# Side-chain replacements in a nanobody against a peroxiredoxin

The target was a thioredoxin-dependent peroxiredoxin from Alphaproteobacteria: MLFFYPTDDTETCTKEACAFSEAVPEFDTRGVKLFGLSKDDLTSHGKFIRKYGLKMPLLSDESTSVINAFGSWGEKSLYGRKYMGTDRSTFIIDPQGQVRAEWRKVRIKNHVTEVLTAVTAFQA

The starting design was a 116-residue nanobody (VHH): EVKLVESGGGLVQPGGSLRLSCAASGSDSRPVLMGWYRQTPGKQRDLVADIMDYGSTNYGDSVKGRFTISRDNTKNTVYLQMNSLKPEDTAVYYCYGAFNEEDTYWGQGTQVTVSS

The predicted pose of the binder on its target:
């Protein structure tokens, strides 16, 4: 499982990362490995992991090439201003590298539970 | 924790100048948008100016030509040069920094008073 988030150590991104981190045992029981990904560098990721005790790896995509390849890099509007940024998204990827489920423009409320439900359904 | 710290406010005579500074700390990430709003008692906050990390600026109509916004992305710091100040510019000036669509932070505000 791979989740994309905009920014290390901001409030919403921290809530999401911590929620997934707390659920690592549930995903491990189902044989699913968790990975986070953002455009932040490895130094920022290291600080973020240590600060919150995150239990999954964080991948760095500074060029945004992977974020873009997943269709999660796009034009955003903020206070009437346009910029390119990361869409909050989550992907379940099988051992053959195929995307089996995806969530885009994620709202973090109940999201970890939704992903766990989908993972459980695939194993039925 | 992300924090914004403003400085540079104060009392100035009409026609005078002030320079505001605001530094974002607590994250290594660069805010995509930084700027100022201002507020007088009993009114909503009004846009003064903002600046994107790539340099694009926007100004409130009442400050165009008098105020200049700039930023130093290596310090996550935004500056507001205020020239030709008028009594109508008297307000609390609030710095803000937005890191993404969901995470925006505000400073505590700095008082600017333009009076003779």
């Amino acid at each position: 499982m791979l989740f994309f988030y905009p920014t290390d150590d901001t409030e919403t991104c921290t809530k999401e990362a911590c929620a997934f981190s707390e659920a690592v045992p549930e995903f491990d029981t189902r044989g699913v490995k968790l990975f986070g990904l953002s455009k932040d560098d490895l130094t920022s990721h290291g600080k973020f992991i240590r600060k919150y005790g995150l239990k999954m790896p964080l991948l760095s995509d500074e060029s945004t090439s992977v974020i873009n390849a997943f269709g999660s890099w796009g034009e955003k509007s903020l206070y009437g201003r346009k910029y390119m940024g990361t869409d909050r998204s989550t992907f379940i990827i099988d051992p053959q590298g195929q995307v089996r489920a995806e969530w885009r423009k994620v709202r973090i409320k109940n999201h970890v539970t939704e992903v766990l439900t989908a993972v459980t359904a695939f194993q039925a | 924790e992300v924090k914004l710290v403003e400085s540079g406010g104060g009392l100035v005579q009409p026609g005078g100048s002030l320079r505001l500074s605001c530094a974002a700390s607590g994250s290594d990430s660069r805010p995509v948008l930084m700027g100022w709003y201002r507020q007088t008692p009993g009114k909503q906050r009004d846009l003064v100016a903002d600046i994107m990390d790539y340099g694009s600026t926007n100004y409130g109509d009442s400050v165009k030509g008098r105020f200049t916004i700039s930023r130093d992305n290596t310090k996550n710091t935004v500056y507001l040069q205020m020239n030709s100040l008028k009594p109508e510019d008297t307000a609390v000036y609030y710095c803000y920094g937005a890191f993404n669509e969901e995470d925006t932070y505000w400073g505590q505000g700095t008082q600017v008073t333009v009076s003779s």

Numbering is sequential along each chain, not an antibody scheme. All structures here were modelled, so every effect on binding is a prediction rather than a measurement.

The nanobody's CDR1 reached target D8, D40 and K47, while CDR2 lay against the strand carrying R81, K82 and Y83. CDR3 spanned the target's P6–T12 stretch and also met K76, L78, Y79 and R88. Each mutant was built on, and compared with, the best design so far, called the working design. All replacements were in the binder.

## The acidic stretch of CDR3

The predicted effect of E101G with T104D was weaker binding. E101 had made a salt bridge to target K76 and a backbone hydrogen bond to Y83, and glycine kept neither. D104 hydrogen-bonded to target Y79, where threonine had packed, but this apparently did not offset the losses.

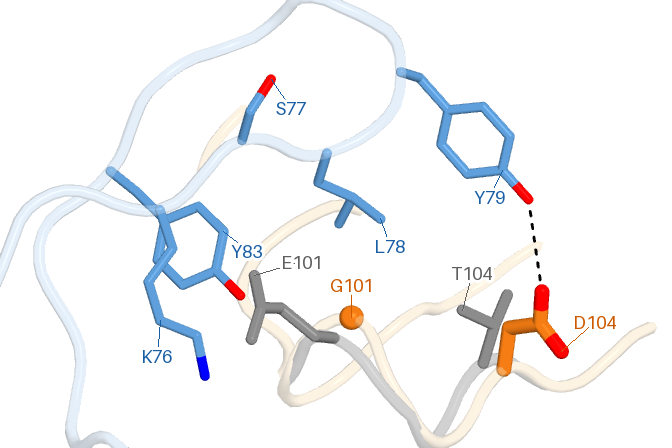
E101G and T104D near target K76, Y79 and Y83, with old side chains in gray, new ones in orange and target residues in blue. Here and below, any dashes link polar atoms that lie close in one sampled model; the text follows the consensus of the predictions, so the two can differ.

The E102D, T104S mutant, modelled with the target, seemed a stronger binder and became the working design. The shorter D102 still packed on target T12 and paired with R88, while S104 only grazed Y79. The contacts offered no clear reason for the gain.

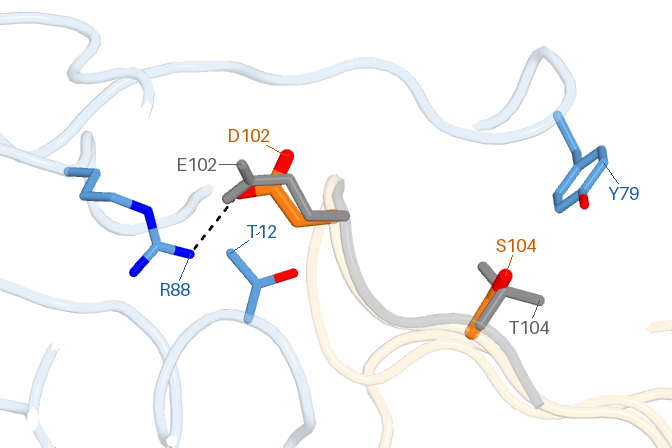
E102D and T104S with target T12, Y79 and R88.

## CDR1 and the target's K47 helix

After D28Y, predicted affinity was about level with the working design, which was kept. The aspartate's salt bridge to target K47 gave way to broad ring packing on D8, D9, S44, K47 and F48, plus hydrogen bonds involving backbone atoms. Binder S29 lost its bond to target D40, and the gains and losses may have cancelled.

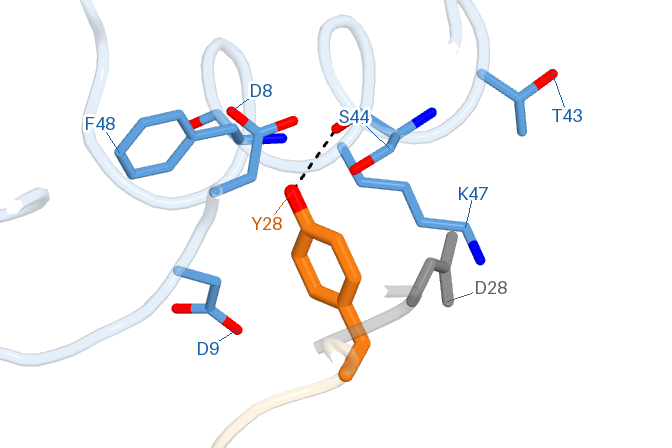
D28Y among target D8, D9, S44, K47 and F48.

Combining D28F and S29N in CDR1 with D102G in CDR3 hurt predicted binding badly. No reliable pose emerged, so the new contacts were unknown. The mutant removed the acids that had paired with target K47 and R88 and altered the partner of D40, leaving no way to single out a cause.

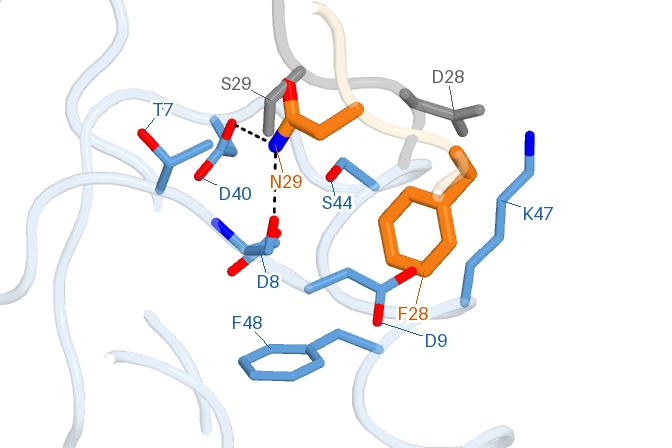
D28F and S29N near target D8, D40 and K47.

The prediction for D28I with D102E was a loss. Isoleucine packed on the same target residues as tyrosine had, but made no hydrogen bonds and could not pair with K47. E102 kept the R88 salt bridge, although it reversed part of the earlier gainful pair, so either replacement could have contributed.

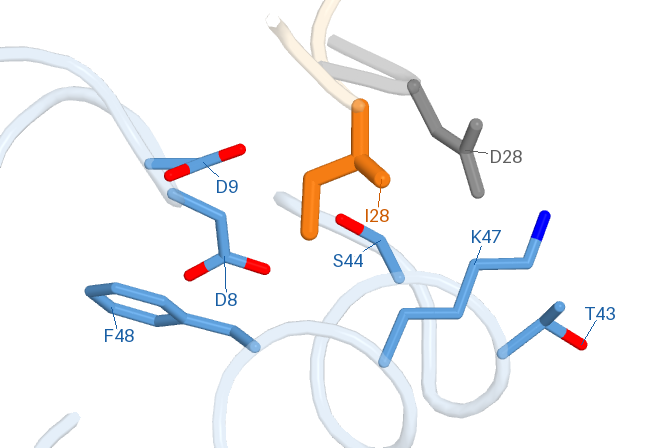
D28I beside target D9, S44, K47 and F48.

## The strand around target R81 and the CDR3 contacts

With L33E in CDR1 and S56H in CDR2, the modelled interface was likely worse than the working design's. Leucine had packed on target L78 and Y79, a greasy patch poorly suited to a charge, and glutamate made little contact. Histidine lost the serine's hydrogen bonds to target R81 and found no stable substitute.

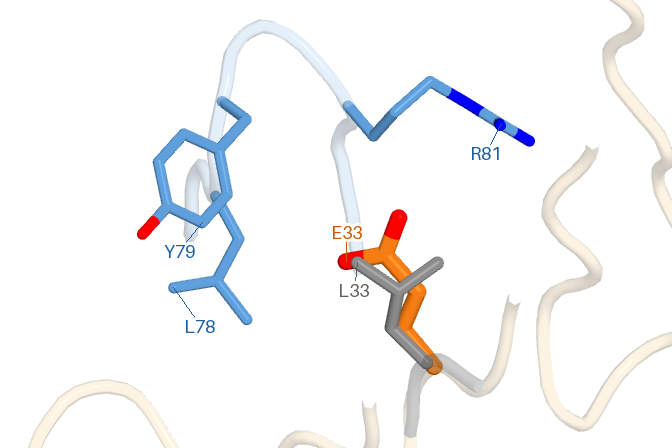
L33E with target L78, Y79 and R81.

The expected effect of S29Y, A98M and D103Y was much weaker binding. The complex could not be modelled with confidence. Previously, CDR1's S29 had bonded to target D40, while in CDR3, A98 had rested on L78 and D103 had bonded to T10 and T12. All the new side chains were larger, so crowding was a plausible cause.

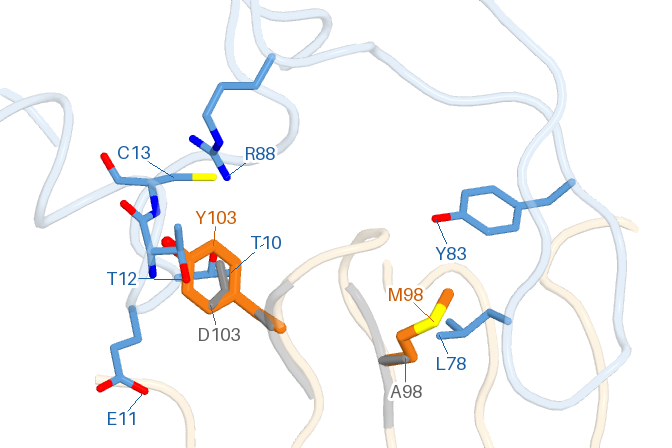
D103Y and A98M, laid onto the earlier design's pose, near target T10, T12 and L78.

The CDR3 mutant Y96V, D102H, Y105R, modelled with the target, appeared to be a weaker binder. V96 still packed on target Y79 but lost the tyrosine's hydrogen bond to it. H102 reduced the R88 salt bridge to a hydrogen bond and packing. R105 traded a bond to the backbone of target E11 for a salt bridge with that residue, evidently too little to compensate.

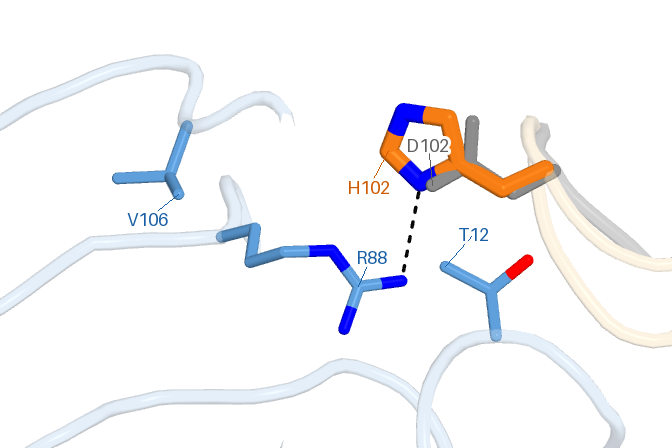
D102H beside target T12 and R88.

## CDR1 at target D9 and D41, with replacements in the other loops

After S27P, the binder showed a predicted gain in affinity, and this became the working design. Serine's hydrogen bond to the backbone of target D8 was exchanged for proline packing on D9. Proline restricts the backbone and may have steadied CDR1. Binder D28 now packed on target S44, but also sat near the like-charged D41.

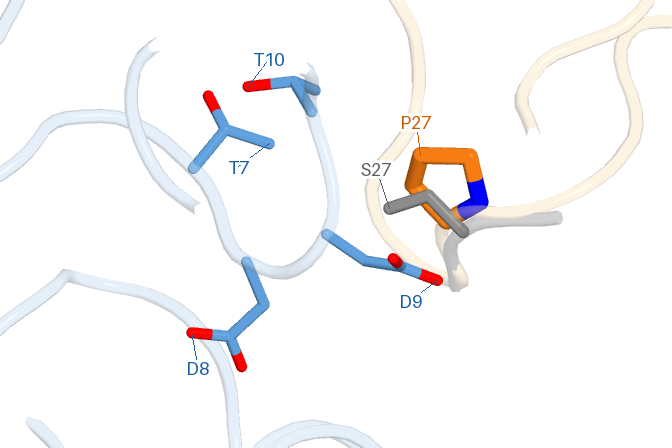
S27P against target D8, D9 and T10.

Together, D28Q, D50N and Y96Q helped computed binding, and all were carried forward. Neutral Q28 hydrogen-bonded to both target D41 and K47, giving up a salt bridge but probably relieving repulsion from D41. In CDR2, N50 swapped a salt bridge with target R81 for a hydrogen bond and packing. In CDR3, Q96 packed on Y79 as tyrosine had. The gain could be credited only to the set.

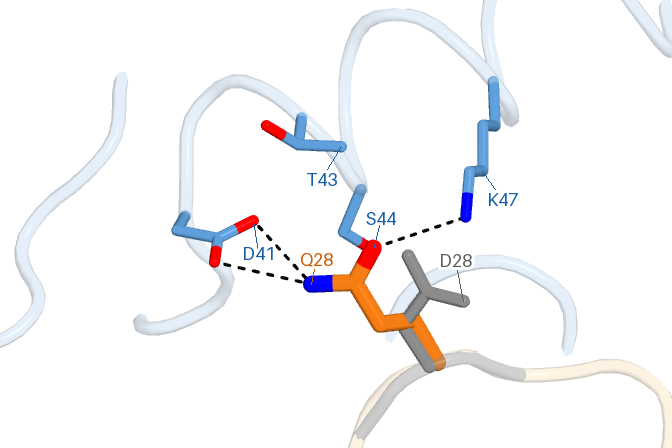
D28Q with target D41, S44 and K47.

The prediction for Q28V was a loss. Valine kept the packing on target S44 but had no polar group for D41 or K47, suggesting that glutamine's hydrogen bonds were useful.

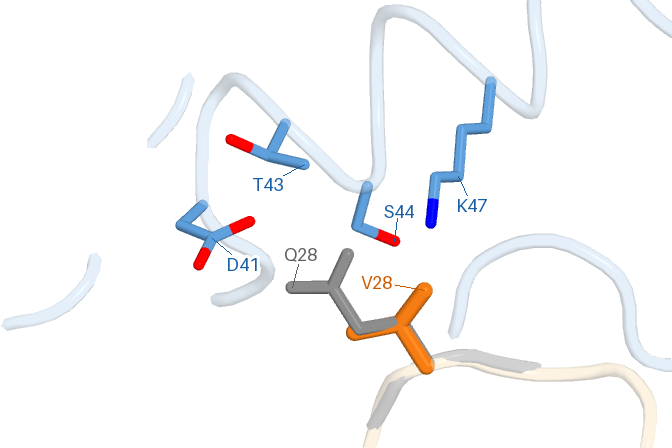
Q28V near target D41, S44 and K47.

## Polar contacts across the three loops

With N50H and Y105F, the modelled interface was likely far worse. The bulkier H50 lost asparagine's hydrogen bond to target R81 and hardly reached it. F105 lacked the tyrosine hydroxyl and no longer bonded to the backbone of target E11. Binder Q28 and N100 also lost bonds to K47 and T10, so the disturbance seemed to spread.

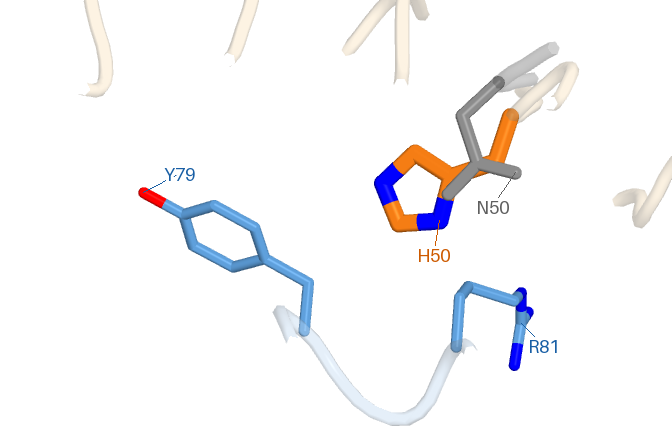
N50H beside target Y79 and R81.

The predicted effect of V32N in CDR1 with D103E in CDR3 was much weaker binding. N32 still packed on target Y83, though an amide is a less natural partner for that ring than valine. E103 kept a bond to target T10 and bonded to the backbone of E11 and T12, but lost the bond to the T12 side chain. Binder F99 also came off T7. The extra length may have strained a close fit, but neither replacement was tested alone.

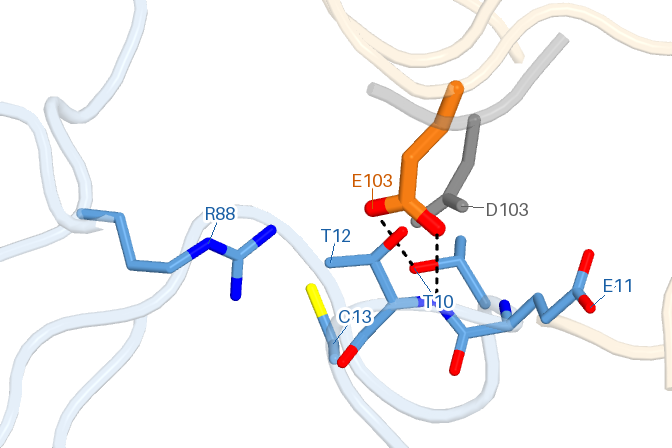
D103E with target T10, E11 and T12.

Modelled in the complex, Q28N seemed a weaker binder. Asparagine retained the contacts with target S44 and K47 but missed D41. Since valine had missed it too, an amide long enough to reach D41 looked like glutamine's advantage.

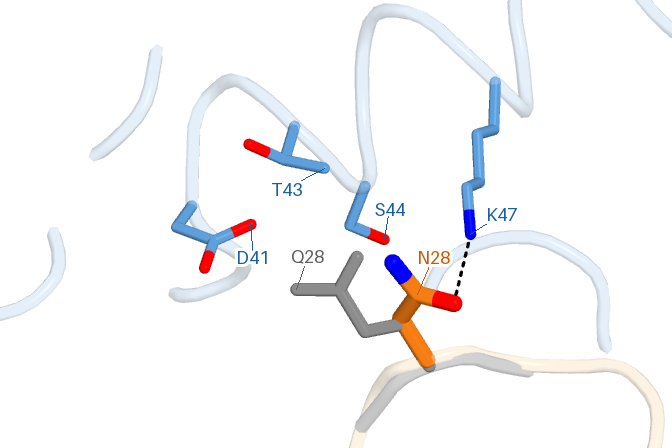
Q28N near target D41, S44 and K47.

After E101D in CDR3, predicted affinity fell sharply. The charge was unchanged, yet aspartate lost both the salt bridge to target K76 and the backbone bond to Y83, merely brushing P6. Binder L33 and N50 also stopped packing on R81. As with the earlier glycine, the side chain was probably too short to anchor the loop.

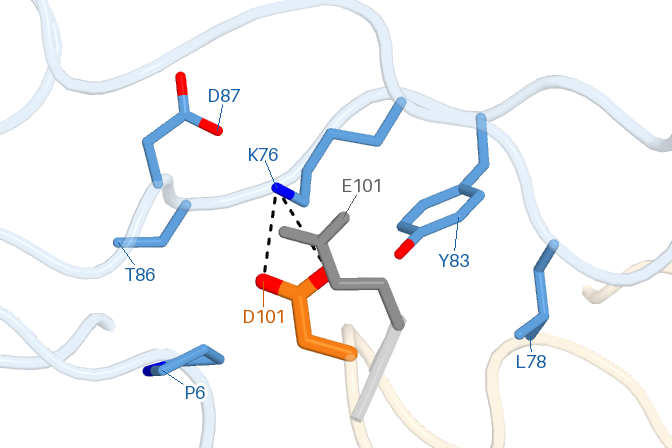
E101D near target P6, K76 and Y83.

Y105G, at the end of CDR3, hurt predicted binding. Glycine lost the bond to the backbone of target E11, while binder N100 lost its hydrogen bond to T10 and S104 came off Y79. The tyrosine may therefore have supported nearby contacts as well as making its own.

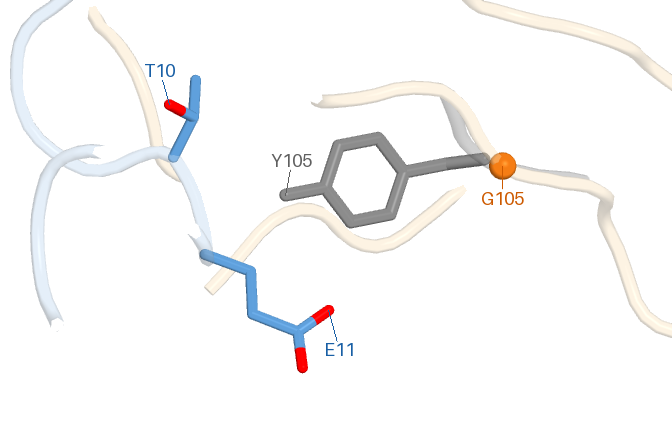
Y105G beside target T10 and E11.

## What this target wants from a binder

The best design carried S27P, D28Q, D50N, Y96Q, E102D and T104S. Its interface was modelled with confidence, and it was predicted to bind far better than the start.

Its sequence was: EVKLVESGGGLVQPGGSLRLSCAASGPQSRPVLMGWYRQTPGKQRDLVANIMDYGSTNYGDSVKGRFTISRDNTKNTVYLQMNSLKPEDTAVYYCQGAFNEDDSYWGQGTQVTVSS

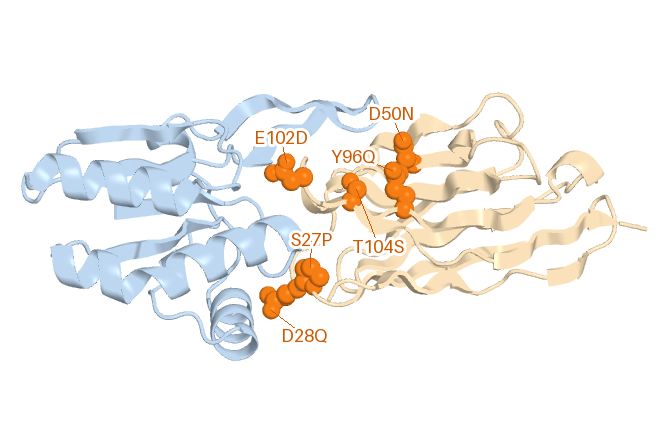
The whole final complex, with the target pale blue, the binder pale orange and side chains that differ from the start as orange spheres.

Single replacements gave the clearest guidance. The predictions favored proline at binder position 27 against target D9, glutamine at 28 spanning D41 and K47, glutamate at 101 reaching K76, and tyrosine at 105 by the E11 backbone.

Less directly, combined replacements favored aspartate at 102 for target R88 and at 103 for T10 and T12, small polar residues at 50 and 56 for R81, and hydrophobic ones at 32 and 33 for Y83 and Y79. Q96 and S104 beside Y79 arrived with other changes, so their own value remained uncertain. Binder M52, Y54, N58, F99 and N100 also contacted the target but were never varied.

The predictions argued against shortening Q28 or E101, stripping away Y105, and enlarging several closely fitted residues at once. Reach appeared to matter as much as chemical class, since even a replacement that kept the same charge or amide could miss its partner.